The target was the bacterial ribosomal silencing factor RsfS: MAADAATSSAKQAPEKDPGTSEELLARIVGFLEEEKAEELVQIDLRGRSQIADYMVVCSGRSTRQVTALAEKLSDTIKQDFGRFSKMEGKAQGDWVLLDTGDVVVHIFRPEVREFYQLEKMWLPGGTAELD

The starting nanobody, numbered sequentially along its chain, was: EVQLVESGGGVVQPGGSLRLSCAASGFTLSNALMAWYRQAAGIERELIASINNEDNTNYVDSVKGRFTISRDNSENTMYLQMNSLRAEDTGLYYCARINAVTLLPEYWGQGTLVTVSS

The predicted pose of the binder on its target:
């Protein structure tokens, strides 16, 4: 019986819809592409990690761009989904983590991205965190 | 429970060497993304070296060529070999386990003090 879910959703939801993780991912990727983030990579974490459903990795050409991308993306996600994001690394600007809950976004200067090689650990053929 | 215990800090003259150890328990160190951080007085902890689950290593420019991160999986221990030490290397050295999704430290050791002075 599906009446409860439809009734609750349609009835009184004056706050913004937080969206599915796939809707959130699509908005994040679209924003980053529109704002000229470089070397964008999307990683599906479902079934591999409990921390998030997806991870997005991209590069900025300067510390200023890295910081601006993170700030603008955080504002966009709050405005469109009512989600508050956790941000780390903004003051230094060589790497910023934006944790939106279902999607974790890394915005790197290229040299810091090379330092971690994060996407290699999660892409096919990589060895991710094991117990 | 996860624990990290650093050792090997001390006082050394400029140009000298020290080897730091980070003994891990509660997890298999070879499966984790691990790092060394250092904290000079009045400064936030800074990442200086990392080693991932495939033994790929990375270093910040200020220590590259002088420091070597490594691990001994049979001892569940990570090391930092520090050569050609300089006064600016003085500080507390921490090992950390890094979350492989967020890249944020999730566990820290207590720190071991390194003092480089004549």
């Amino acid at each position: 019986m599906a009446a409860d879910a439809a009734t609750s959703s349609a009835k009184q939801a004056p706050e913004k819809d937080p969206g599915t993780s796939e809707e959130l991912l699509a908005r994040i990727v679209g924003f980053l592409e529109e704002e000229k983030a470089e070397e964008l990579v999307q990683i599906d974490l479902r079934g591999r990690s409990q921390i998030a459903d997806y991870m997005v990795v991209c590069s900025g050409r300067s510390t200023r761009q890295v910081t601006a991308l993170a700030e603008k993306l955080s504002d966009t996600i709050k405005q469109d989904f009512g989600r508050f994001s956790k941000m780390e690394g903004k003051a230094q600007g060589d790497w910023v983590l934006l944790d939106t809950g279902d999607v974790v976004v890394h915005i790197f200067r290229p040299e810091v991205r090379e330092f971690y090689q994060l996407e290699k650990m999660w892409l096919p053929g990589g060895t991710a965190e094991l117990d | 429970e996860v624990q990290l215990v650093e050792s090997g800090g001390g006082v050394v003259q400029p140009g000298g060497s020290l080897r730091l150890s980070c003994a891990a328990s509660g997890f298999t160190l070879s499966n984790a993304l691990m790092a060394w951080y250092r904290q000079a007085a009045g400064i936030e902890r800074e990442l200086i070296a990392s080693i991932n689950n495939e033994d790929n290593t990375n270093y910040v420019d200020s220590v590259k060529g002088r420091f070597t991160i490594s691990r001994d999986n049979s001892e569940n221990t990570m090391y930092l070999q520090m050569n050609s030490l300089r006064a600016e290397d003085t500080g507390l050295y921490y090992c950390a386990r890094i979350n492989a999704v967020t890249l944020l430290p999730e566990y820290w050791g207590q720190g071991t003090l390194v003092t480089v002075s004549s």

No assay was performed, and all structures and effects on binding were computed predictions.

## Design 1

With N to K at position 56 and L to N at position 103, predicted affinity fell sharply. In the starting binder, N56 had only grazed target Q117, whereas L103 in CDR3 had packed against target W95, H106, F108, Y116 and L118. No reliable pose emerged, possibly because this largely hydrophobic pocket suited a polar amide poorly.

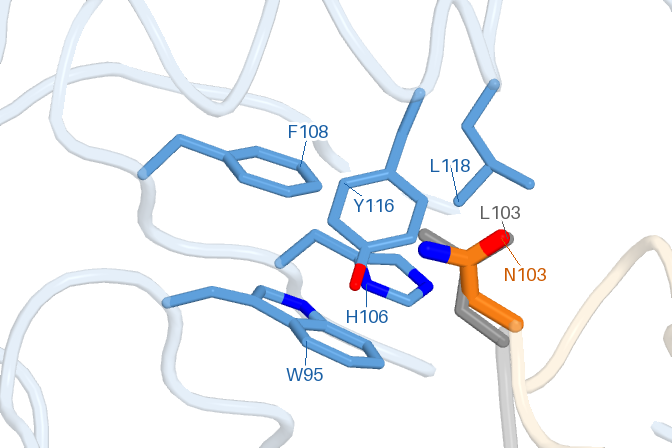
L to N at position 103, with the old side chain in gray, the new in orange, and target W95, H106, F108, Y116 and L118 in blue. Only one of the repeated predictions is pictured each time, with dashes for its possible hydrogen bonds; the discussion ignores those that don't recur across predictions.

## Design 2

When the binder underwent T to Q at position 57 and T to W at position 102, the complex was predicted to form more readily. Position 57 made no lasting contact in either form. T102 had merely skimmed the target, but W102 packed against its I51, L97 and V104 and hydrogen-bonded to its D99. The indole, offering both a broad surface and a donor, was the likelier contributor. Both substitutions entered the parent sequence.

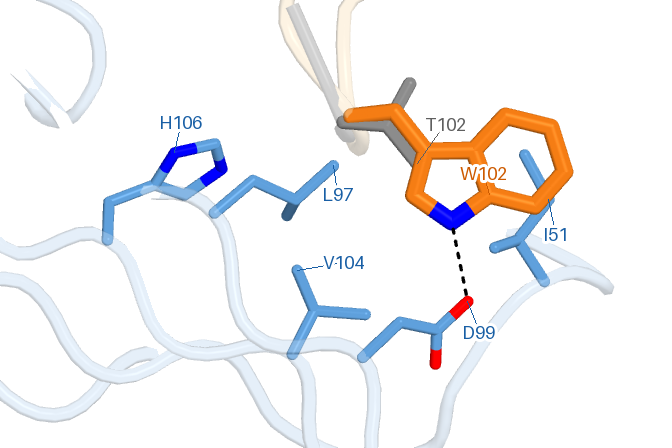
T to W at position 102, beside target I51, L97, D99 and V104.

## Design 3

As for N to I at position 56 with V to L at position 101, modelled binding was looser. L101 kept the backbone hydrogen bond to target H106 but exchanged packing on target L45 and W122 for A52. I56 only brushed target Q117, apparently offering little compensation in this parent sequence.

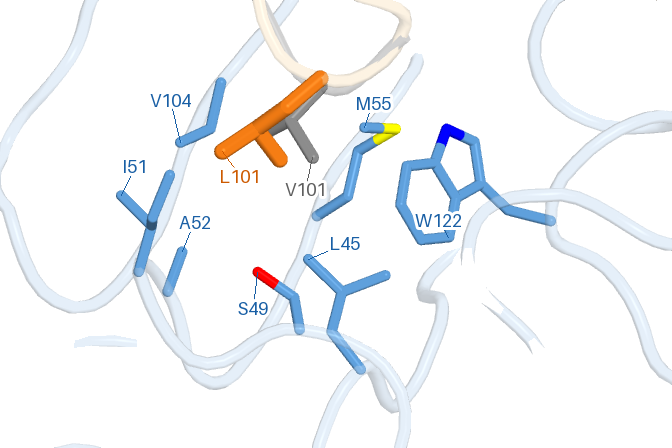
V to L at position 101, among target L45, I51, A52, V104 and W122.

## Design 4

After L to H at position 103 and L to I at position 104, affinity was expected to drop steeply. The leucines had occupied the target's aromatic pocket and its E88 and L97 surface, respectively, and the variant could not be placed reliably. Either histidine's polarity or isoleucine's branching near the backbone could have been responsible.

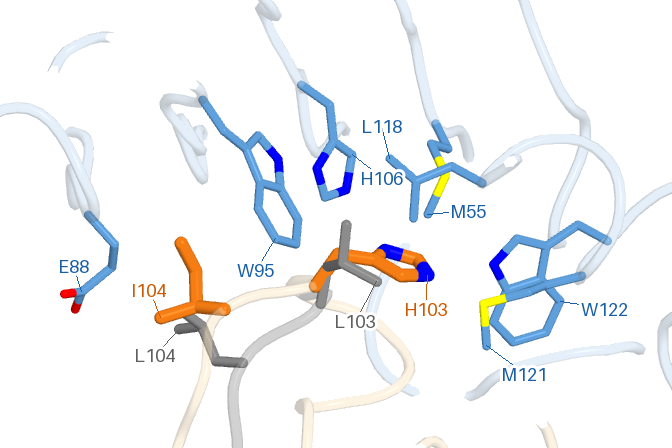
L to H at position 103 and L to I at position 104, near target E88, W95 and H106.

## Design 5

Given V to L at position 101 and W to T at position 102, the modelled complex formed less readily. L101 traded target L45 and W122 for M55 and L130. T102 retained only target L97, giving up the indole's wider packing and its hydrogen bond. A new salt bridge from binder R97 to target D131 seemed insufficient to compensate.

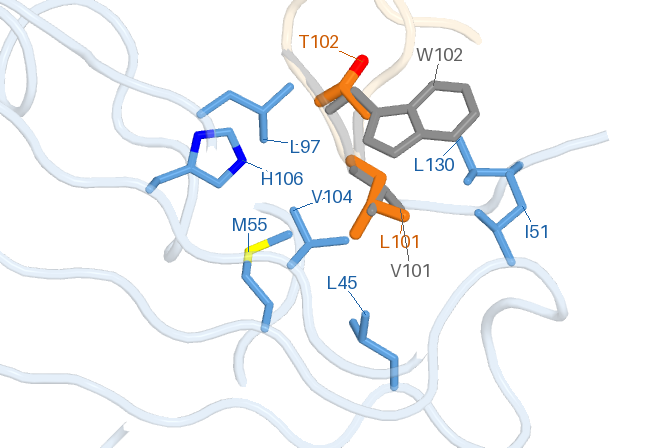
V to L at position 101 and W to T at position 102, near target I51, L97 and V104.

## Design 6

In the case of N to T at position 53 and L to M at position 103, predicted binding weakened. T53 still hydrogen-bonded to target T127 and added packing on A128, while M103 stayed in the pocket but lost target F108. This suggested that leucine's shape mattered alongside its hydrophobicity, although neither substitution was tested alone.

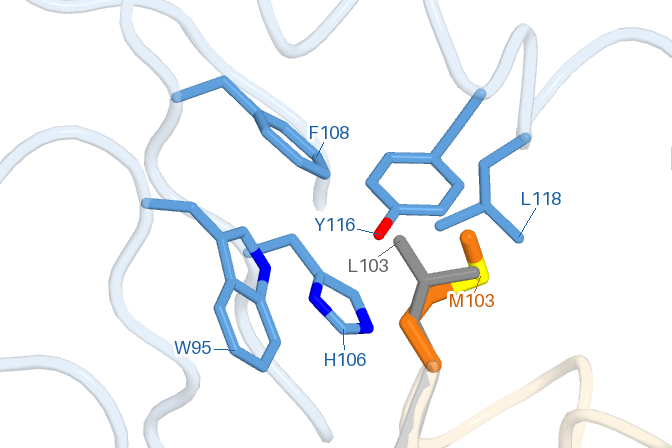
L to M at position 103, among target W95, H106, F108, Y116 and L118.

## Design 7

With W to V at position 102 and L to Y at position 103, computed affinity decreased greatly, and no dependable pose was found. Valine could not replace the indole's hydrogen bond to target D99, and tyrosine may have crowded the pocket that leucine had filled.

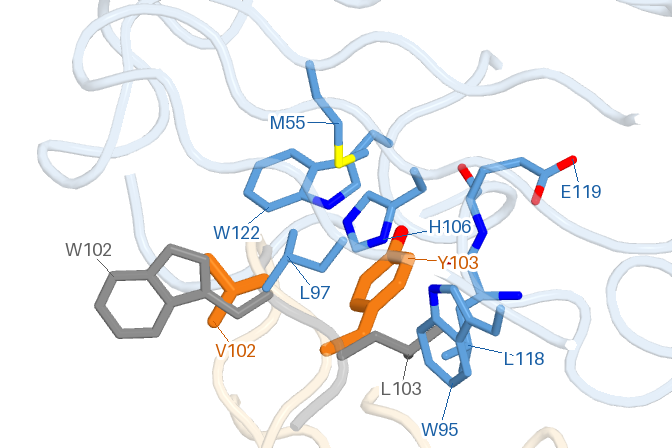
W to V at position 102 and L to Y at position 103, near target W95, L97 and H106.

## Design 8

When the binder received N to V at position 99 and W to L at position 102, the complex was predicted to form far less readily. Position 99 still only grazed target I51. L102 kept the indole's packing partners but not its bond to target D99, and binder A100 lost its backbone hydrogen bond to target W122. Nonpolar contact alone appeared inadequate here.

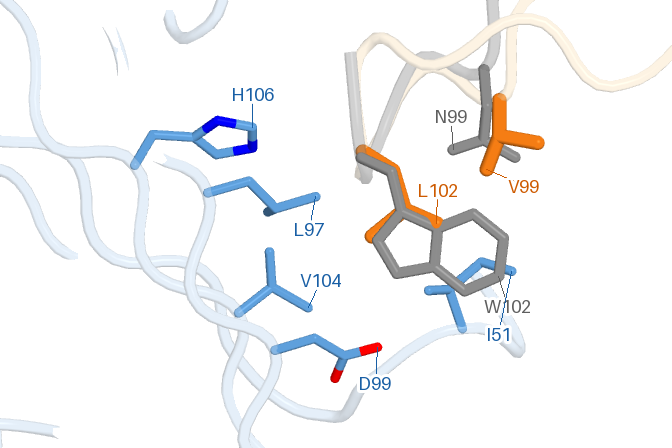
N to V at position 99 and W to L at position 102, near target I51, L97 and D99.

## Design 9

For N to F at position 52 with N to G at position 58, modelled binding was tighter. In CDR2, N52 had packed only against target M121, whereas F52 also reached T127 and A128. G58 gave up a hydrogen bond and packing at target F115, and binder N53 let go of target T127, but binder S50 and V101 gained packing on target F115 and M55, respectively. The broader packing plausibly outweighed the lost polar contacts, and both substitutions were carried forward.

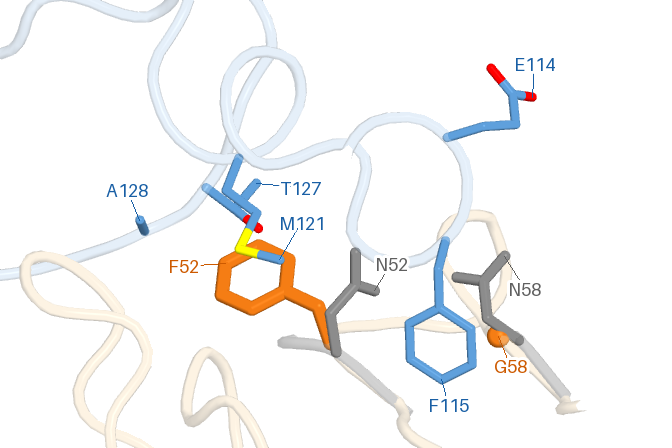
N to F at position 52 and N to G at position 58, near target F115, M121, T127 and A128.

## Design 10

Following N to Q at position 53 and V to W at position 101, predicted affinity fell steeply, with no credible pose. N53 had lacked a stable contact in the parent sequence, so suspicion fell on tryptophan, probably too large for the space valine had occupied among target L45, I51, M55, V104 and W122.

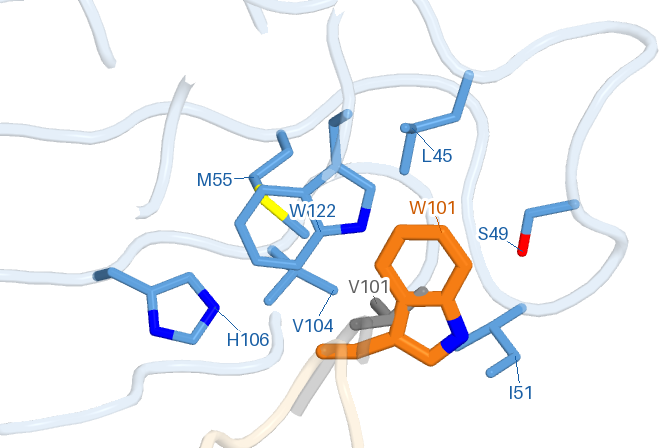
V to W at position 101, among target L45, I51, M55, V104 and W122.

## Design 11

Once the binder carried F to E at position 52 and N to T at position 56, the complex was expected to form much less readily. The pose shifted: E52 left the phenylalanine's partners and hydrogen-bonded to the backbone of target Q50, which T56 also brushed, while binder V101 lost target M55. A carboxylate was probably ill suited to the patch around target M121.

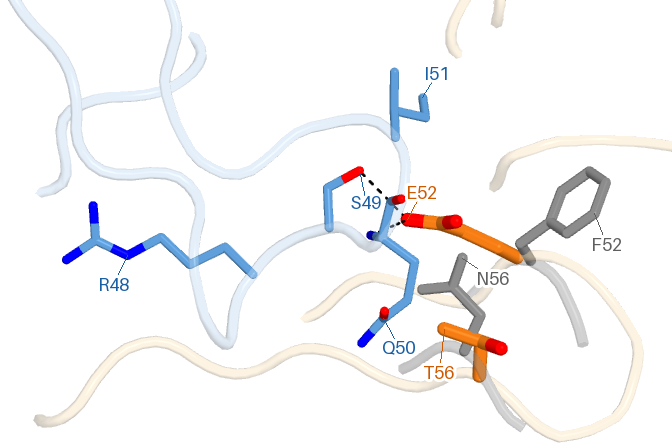
F to E at position 52 and N to T at position 56, with the old binder overlaid on the new pose near target R48, S49, Q50 and I51.

## Design 12

As for N to I at position 56 and V to L at position 101 in the current parent sequence, predicted binding tightened. I56 packed against target Q117, K120 and M121, which N56 had only skimmed. L101 exchanged target L45, M55 and W122 for A52 and L130, keeping its backbone bond to H106. The same pair had been unfavorable in design 3, so the intervening CDR2 substitutions may have positioned isoleucine to pack. Both joined the parent sequence.

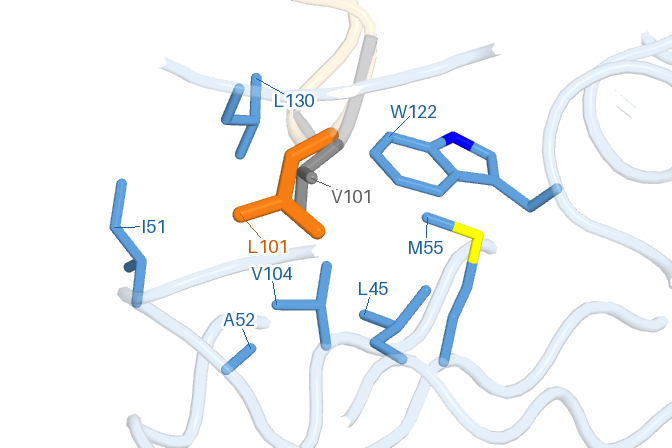
V to L at position 101, among target I51, A52, V104 and L130.

## Design 13

With I to N at position 56 and L to I at position 101, expected affinity decreased. N56 replaced isoleucine's packing with a hydrogen bond to the backbone of target Y116. I101 recovered valine's partners at the expense of target A52 and L130, and binder L104 lost target E88. The lost packing at position 56 was a plausible cause, though not isolated.

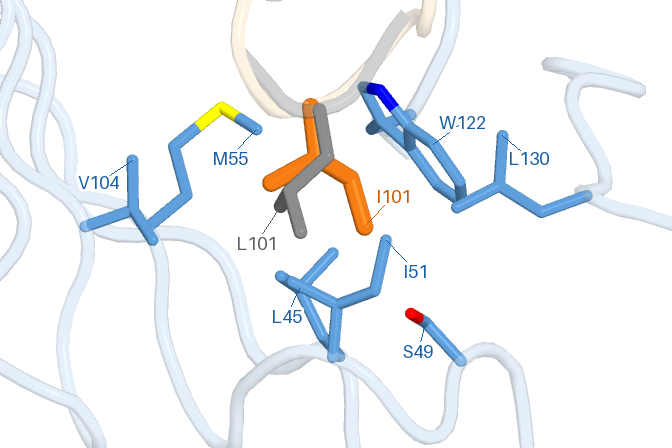
L to I at position 101, among target L45, I51, M55, W122 and L130.

## Design 14

When the binder underwent N to I at position 99 and L to Y at position 103, the modelled complex formed far less readily and had no trustworthy pose. N99 had scarcely reached target L130, so, as in design 7, a poor fit of tyrosine in the aromatic pocket seemed the likelier explanation.

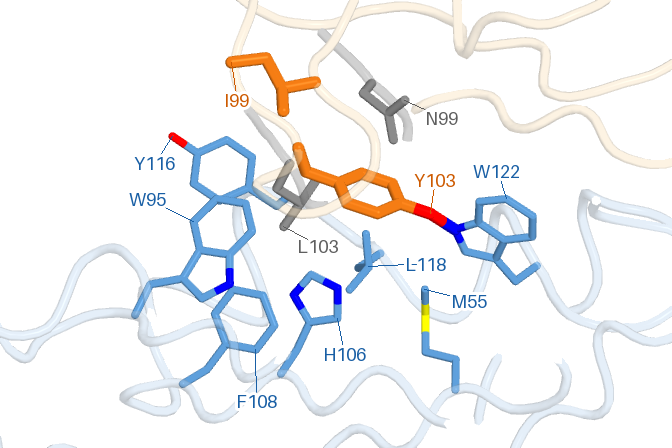
N to I at position 99 and L to Y at position 103, near target W95, F108 and Y116.

## Design 15

Regarding F to W at position 52 and A to T at position 100, computed binding was much looser. F52 had covered target M121, T127 and A128, and A100 had lain against target W122, hydrogen-bonding through its backbone. Either enlargement might have disturbed a close fit, but no reliable structure was available to distinguish them.

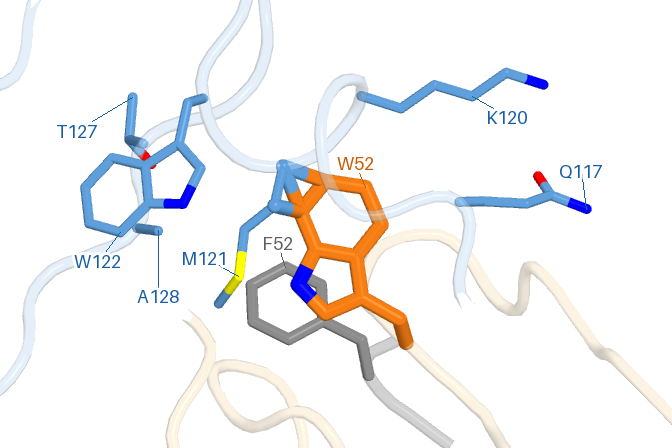
F to W at position 52, beside target M121, T127 and A128.

## Design 16

After I to N at position 56 and W to T at position 102, predicted affinity declined. N56 exchanged packing for hydrogen bonds to the backbone of target Y116 and Q117, T102 kept only target L97, and binder L101 moved from target A52 to M55. The new polar bonds apparently did not replace what the larger side chains had supplied.

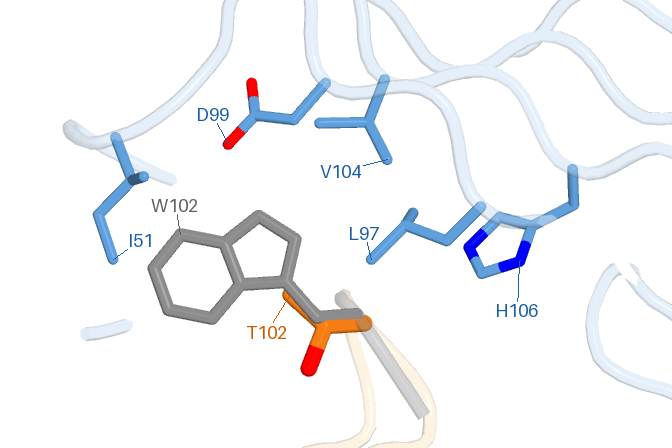
W to T at position 102, beside target I51, L97, D99 and V104.

## Design 17

Given S to F at position 50 and L to F at position 101, the complex was expected to form much less readily. F50 added target Y116 to its contact with F115, and F101 reached target L45, M55 and W122 but left A52, V104 and L130. Binder F52, W102 and L104 lost target T127, D99 and L97, respectively, suggesting that the added bulk displaced neighboring contacts.

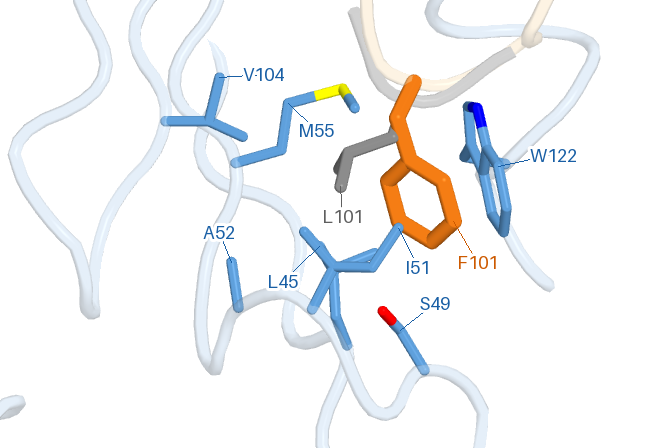
L to F at position 101, among target L45, I51, M55 and W122.

## Design 18

For I to S at position 56 with L to Y at position 101, modelled binding was far weaker. S56 only grazed target Q117 and K120. Y101 packed into the hydrophobic site, but binder R97 lost its salt bridge to target D131, W102 its bond to target D99, and L104 its packing on target E88. A ring at position 101 again seemed to unsettle CDR3, although the smaller serine may also have contributed.

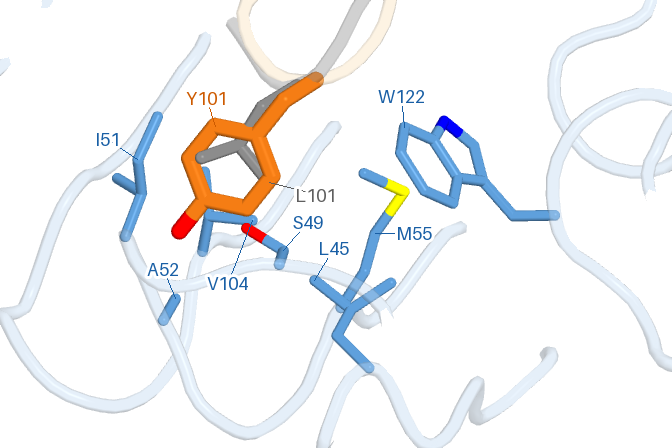
L to Y at position 101, among target L45, I51, A52, M55 and V104.

## What the predictions favored

Design 12 was the best overall and was predicted to bind far better than the starting nanobody. It carried F52, I56, Q57, G58, L101 and W102: EVQLVESGGGVVQPGGSLRLSCAASGFTLSNALMAWYRQAAGIERELIASIFNEDIQGYVDSVKGRFTISRDNSENTMYLQMNSLRAEDTGLYYCARINALWLLPEYWGQGTLVTVSS

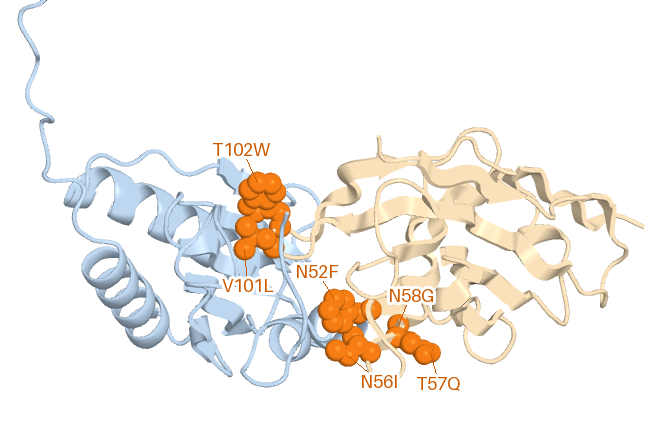
The final complex, with the target in pale blue, the binder in pale orange and side chains differing from the start as orange spheres.

The predictions favored a closely fitted hydrophobic CDR3. Binder L103 filled the target pocket of W95, H106, F108, Y116 and L118, while W102 combined packing with a hydrogen bond to target D99. A small A100 and an aliphatic residue at position 101 accompanied backbone bonds to target W122 and H106. Binder L104 extended the packing, and R97 paired with target D131. In CDR2, the preferred nonpolar F52 and I56 flanked target M121, while binder L47 and S50 covered target F115.

Because substitutions came in pairs, individual preferences remained inferences. On that basis, the predictions argued against replacing L103 or W102, placing an aromatic ring at position 101, introducing a negative charge at position 52, enlarging positions 52 and 100 together, or trading the packing of I56 for a small polar side chain.